Designing a minibinder for alpha-toxin Cn12

The surface this binder covers is mostly loop, with a little strand, and it offers aromatic rings, a lysine and exposed backbone. It belongs to alpha-toxin Cn12 from the scorpion Centruroides noxius.

Target sequence: RDGYPLASNGCKFGCSGLGENNPTCNHVCEKKAGSDYGYCYAWTCYCEHVAEGTVLWGDSGTGPCRS

Starting binder, 94 residues: NKELEKELKELLKKGEYDAAFMKISDAFPEVVKQSKNGKYSKENIKILEFLLKYQKKIYKLVKKDKKASKDDINFRKKVAKDLKDFIKKIKAKQ

Here is the predicted structure of the unmutated complex.
């Protein structure tokens, strides 16, 4: 499945450059989601083909995002 | 937008800049979904301008925060610029 991985504080990973394949998001997706492809959507990293068992934004028990 | 603005104001008052940013980030795709072939209604443009207002507020507050890193300040600046430029392009197409 695809989605936004979460940092330890429950927030999505920020990025810039709307809607583009993004080296920062590729790195985030590899590290946090077991995915080889990420892009920046609405200033947050979105990952494709997320590894099974990865918690994503909107899953049960996610949030609130705390800074 | 009244409910969202209330939430954003409360979050910014508490210094929850990432949480406020996430709510704006969540709202932006919903406005884009309401476009028709790249055209936005006047109401949707007002919503985008409202979102920009709050991205700018986050930038200003984070810039003043003693705990904010240079990278975080630059990120908030870039986010506000991205949305400003997006709105400018949309208005030029109308």

Every structure and every effect on binding here is a computed estimate, and none has been measured.

The binder makes contact mainly through two helices. On helix 2, Phe21 and Phe28 lie against target Trp43, and Asp26 forms a salt bridge with target Lys12. On helix 4, Val79, Asp82 and Leu83 meet the same tryptophan, while Phe75 and Lys78 cover target Gly14 to Ser16.

Each variant is built on the best design so far, the incumbent, and compared with it. Residues belong to the binder unless marked as the target's.

Problem: P29K+Y54H+D82I: keep or toss, binding-wise?

Solution: Toss; predicted binding worsens. Pro29 on helix 2 originally rests on target Tyr41 and Ala42, and Asp82 hydrogen-bonds to the backbone of target Gly17, which isoleucine's side chain cannot do. Tyr54 on helix 3 has no consistent contact. The variant cannot be placed reliably, so the cause stays uncertain.

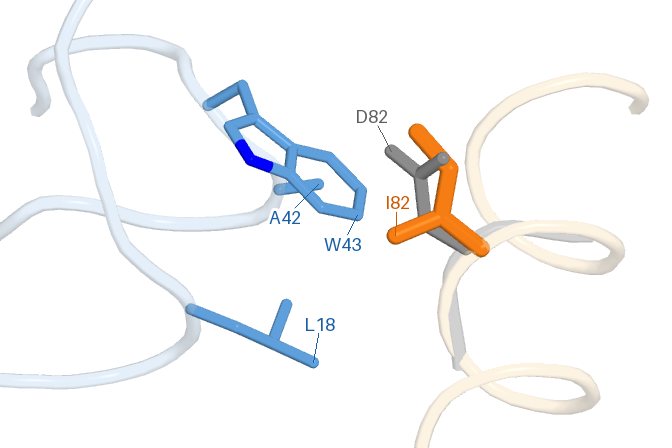
D82I near target Leu18, Ala42 and Trp43, with the old binder laid onto the new pose; in close-ups the old side chain is gray, the new one orange and the target's residues blue. Each close-up shows one of several predicted models, with close polar atoms joined by dashes; only those that persist from model to model count as bonds in the text.

Problem: Is E16S+V79Y a gain or a loss for binding, in your view?

Solution: Seemingly a loss, as modelled. Serine may be too short to keep the hydrogen bonds from loop residue Glu16 to target Ser67, and tyrosine may crowd target Trp43 where valine fits. No dependable pose emerges to check either idea.

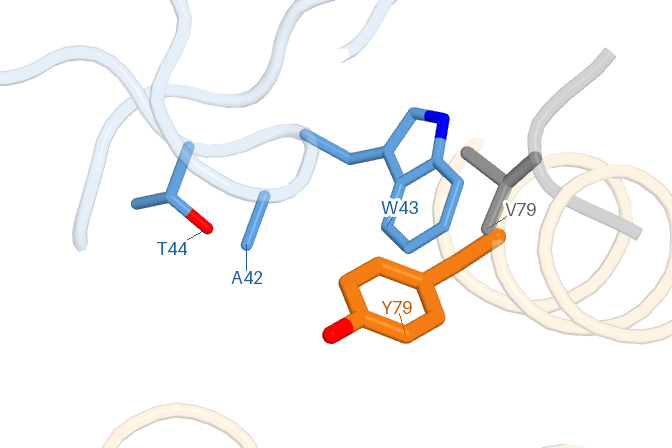
V79Y near target Ala42, Trp43 and Thr44.

Problem: Is S25A+D82E worth pursuing for binding?

Solution: Not for binding; the prediction is about unchanged, so the starting design stays. Alanine on helix 2 gives up Ser25's hydrogen bond to the backbone of target Ala42. The longer Glu82 keeps the bond to target Gly17 and adds others to target Ser16 and Trp43. The two effects may cancel.

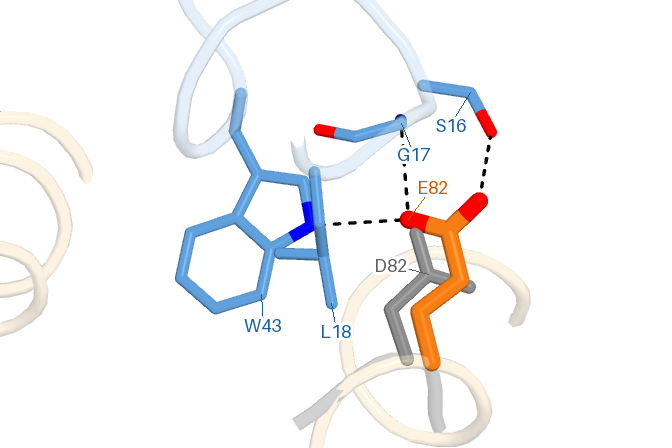
D82E near target Ser16, Gly17, Leu18 and Trp43.

Problem: S35L+F75W+K78E: keep or toss?

Solution: Keep; predicted binding improves slightly, making this the incumbent. Trp75 covers target Gly14 and Cys15 as phenylalanine does, but its ring NH also donates a hydrogen bond to that cysteine's backbone. Glu78 turns a simple contact with target Ser16 into a hydrogen bond. Position 35 on helix 2 has no lasting contact either way, so the helix 4 mutations are the likelier contributors.

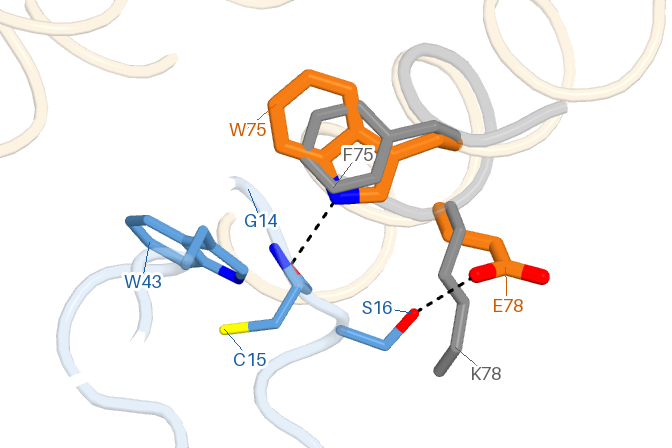
F75W+K78E near target Gly14, Cys15, Ser16 and Trp43.

Problem: Would you call P29K+W75F a gain or a loss?

Solution: A predicted loss. Phe75 cannot make tryptophan's hydrogen bond. Lys29 gains one to target Tyr4, but brings its positive charge close to target Lys12. Either the missing bond or the repulsion could be responsible.

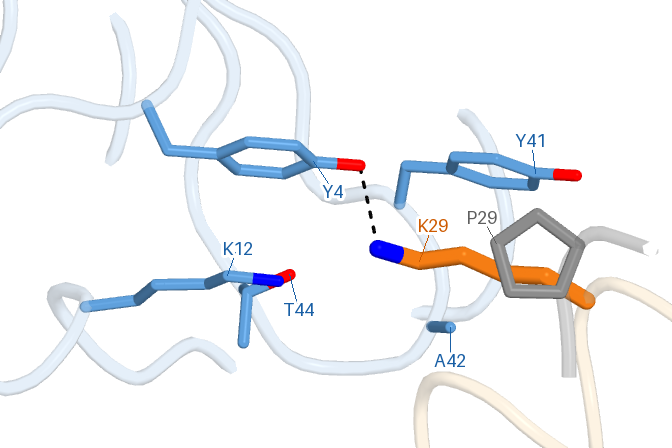
P29K near target Tyr4, Lys12, Tyr41 and Ala42.

Problem: Is M22N+V32L worth pursuing?

Solution: Yes, it is predicted to bind better and becomes the incumbent. Both sites are on helix 2. Asn22 keeps methionine's contacts with target Lys12, Trp57 and Cys65, and its amide adds a hydrogen bond to that lysine's backbone. Leu32 settles against target Tyr41, which the shorter valine only grazes. Both mutations plausibly help.

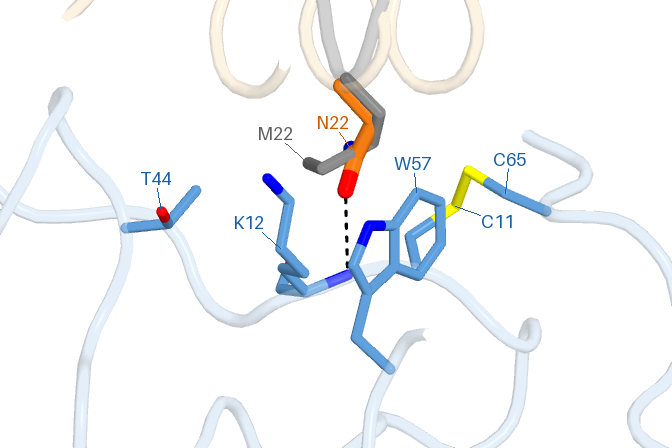
M22N near target Cys11, Lys12, Trp57 and Cys65.

Problem: E16L+D26Y: keep or toss, binding-wise?

Solution: Toss; computed binding worsens. Leu16 still touches target Ser67 but loses the hydrogen bonds. Tyr26 still lies on target Trp57 but forfeits both the hydrogen bond to it and the salt bridge with target Lys12. Packing alone appears a poor substitute for these polar pairings.

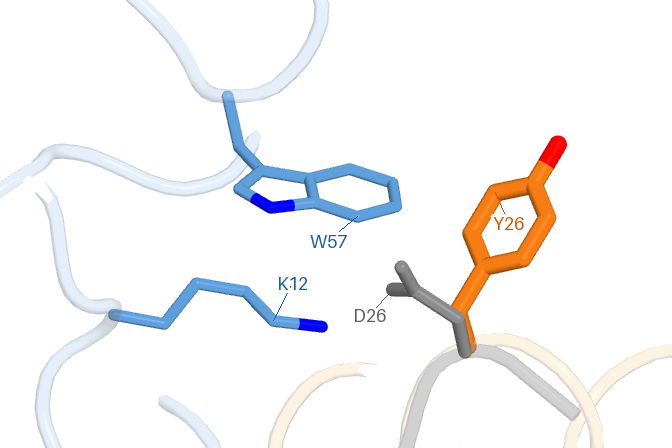
D26Y near target Lys12 and Trp57.

Problem: Do you expect a gain or a loss from D18V+N22Q+E78H?

Solution: A large loss, by prediction. In the incumbent, Asp18 on helix 2 meets target Ser67, Asn22 bonds to the backbone of target Lys12, and Glu78 bonds to target Ser16. Disturbing three polar sites at once may be too much, but without a trustworthy pose the contacts cannot say.

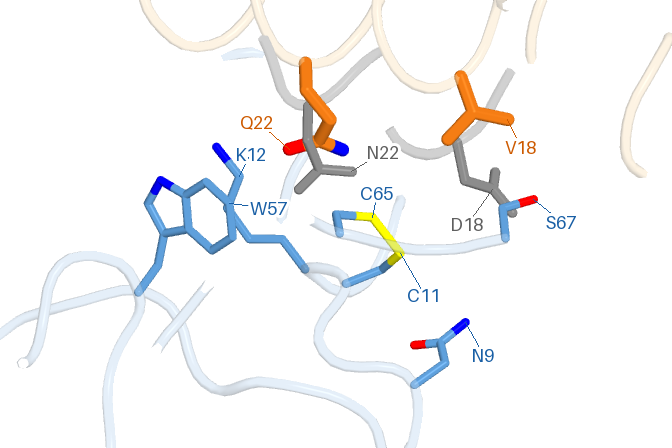
D18V+N22Q near target Asn9, Lys12, Trp57 and Ser67.

Problem: Does F21L+L83W merit pursuing?

Solution: No, it is expected to bind worse. Phe21 sits against target Trp43 and Thr44, whereas the smaller leucine only skims target Gly14 and Trp43. Trp83 adds bulk without finding a new partner, and several hydrogen bonds to target Ser67 vanish. Looser packing at position 21 is a plausible cause.

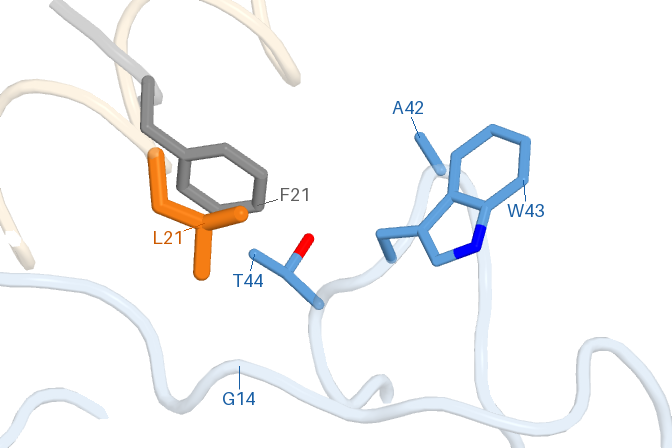
F21L near target Gly14, Ala42, Trp43 and Thr44.

Problem: P29A+D82E: keep or toss?

Solution: Keep; predicted binding improves greatly, and this is the new incumbent. Asp82 by now hardly reaches target Trp43. One carbon longer, Glu82 lies against target Ser16 and Trp43 and hydrogen-bonds to that tryptophan and the backbone of target Gly17, although Glu78 loses its bond to the serine. Ala29 touches target Tyr41 and Ala42 more lightly than proline does.

Recall that D82E brings no net gain alongside S25A. Losing Ser25 may mask a benefit there, or Ala29 and the intervening mutations may matter here. No variant separates these readings.

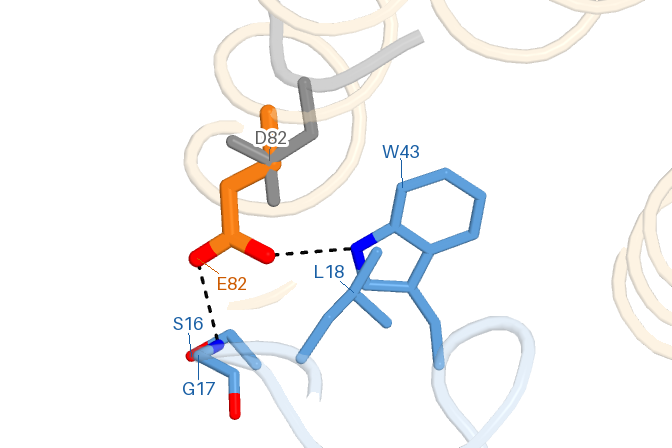
D82E beside target Ser16, Gly17, Leu18 and Trp43.

Problem: Is F28S+L32Y a gain or a loss, in your view?

Solution: Seemingly a loss, as computed. Ser28 still touches target Trp43 but loses phenylalanine's contact with target Ala42. Tyr32 spreads across target Tyr41, Ala42 and Trp43, while Asp26 loses its hydrogen bond to target Trp57. The added ring apparently does not replace the one removed.

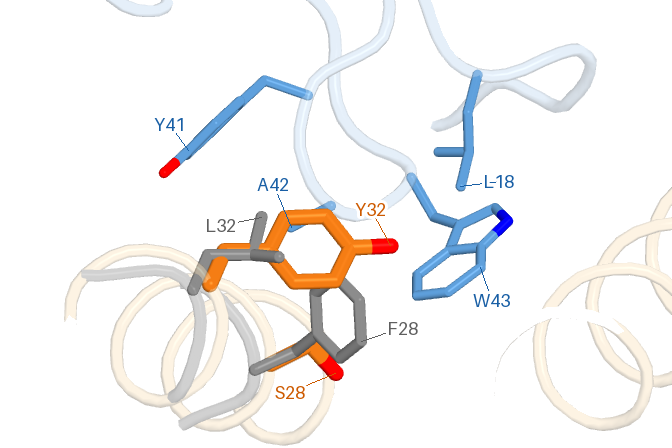
F28S+L32Y near target Leu18, Tyr41, Ala42 and Trp43.

Problem: Is N22E+A29E worth pursuing for binding?

Solution: No, modelled binding is worse. Glu22 keeps the bond to the backbone of target Lys12 but leaves target Trp57, and Ser25 loses its own bond to that lysine. Glu29 gains a hydrogen bond to target Tyr4 and fuller packing. These mixed changes explain little, though two more acids near Asp26 may repel it.

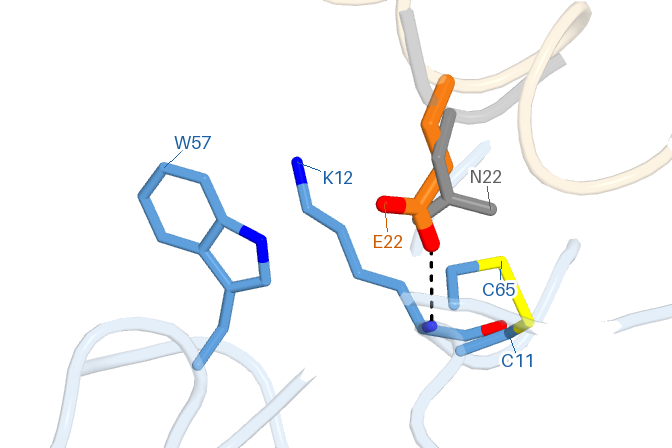
N22E near target Cys11, Lys12, Trp57 and Cys65.

Problem: K70Q+W75F: keep or toss, binding-wise?

Solution: Toss; predicted binding worsens. Position 70 on helix 4 makes no regular contact before or after. Phe75 covers target Gly14 to Ser16 but again lacks the hydrogen bond to the backbone of target Cys15. This is the clearest suggestion that tryptophan's NH matters.

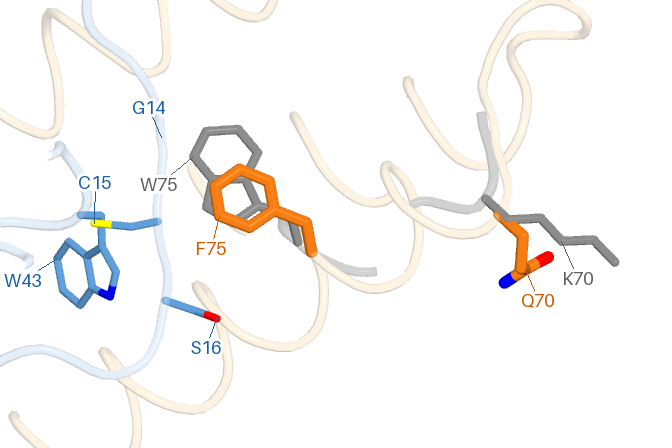
K70Q+W75F, shown with target Gly14, Cys15, Ser16 and Trp43.

Problem: Would you judge N22V+F28S a gain or a loss?

Solution: A loss, the prediction suggests. Val22 touches target Lys12 and Trp57, but its side chain cannot hydrogen-bond and no longer meets target Cys65. Ser28 again loses target Ala42, and Asp26 parts from target Trp57. Either mutation could account for the result.

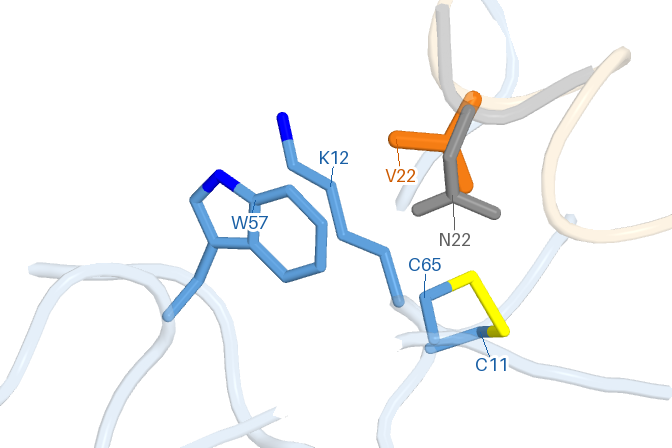
N22V near target Cys11, Lys12, Trp57 and Cys65.

The best design overall carries M22N+P29A+V32L+S35L+F75W+K78E+D82E. It is predicted to bind far better than the start, with moderate confidence in the modelled interface.

Final sequence: NKELEKELKELLKKGEYDAAFNKISDAFAEVLKQLKNGKYSKENIKILEFLLKYQKKIYKLVKKDKKASKDDINWRKEVAKELKDFIKKIKAKQ

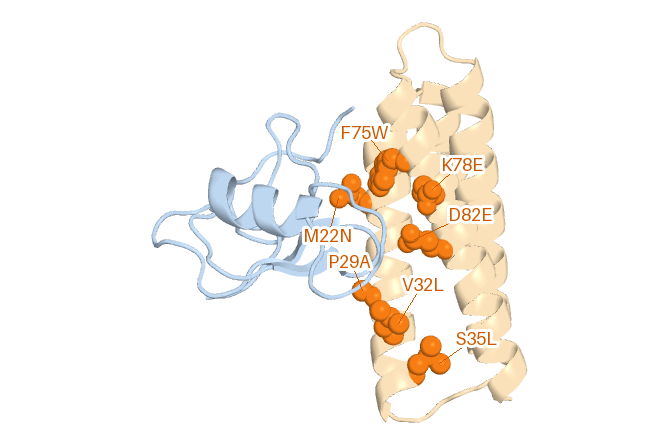
The whole final complex, with the target pale blue, the binder pale orange and side chains that differ from the start as orange spheres.

What does this target want? Because the mutations come in groups, each preference is an inference. The predictions favor a hydrophobic cradle for target Trp43, aromatic at Phe21 and Phe28 and aliphatic at Val79 and Leu83, with Leu32 on target Tyr41 and a small Ala29 nearby.

Around that cradle, they favor side chains that hydrogen-bond to the target's backbone: Asn22, Ser25, Trp75 and Glu82. They also favor acids where a partner is available, with Asp26 at target Lys12 and Glu16 at target Ser67. They disfavor replacing those acids with uncharged, greasier residues, shrinking the cradle's rings, enlarging its aliphatic members, placing a charge at position 29, or exchanging Asn22 for glutamine, glutamate or valine.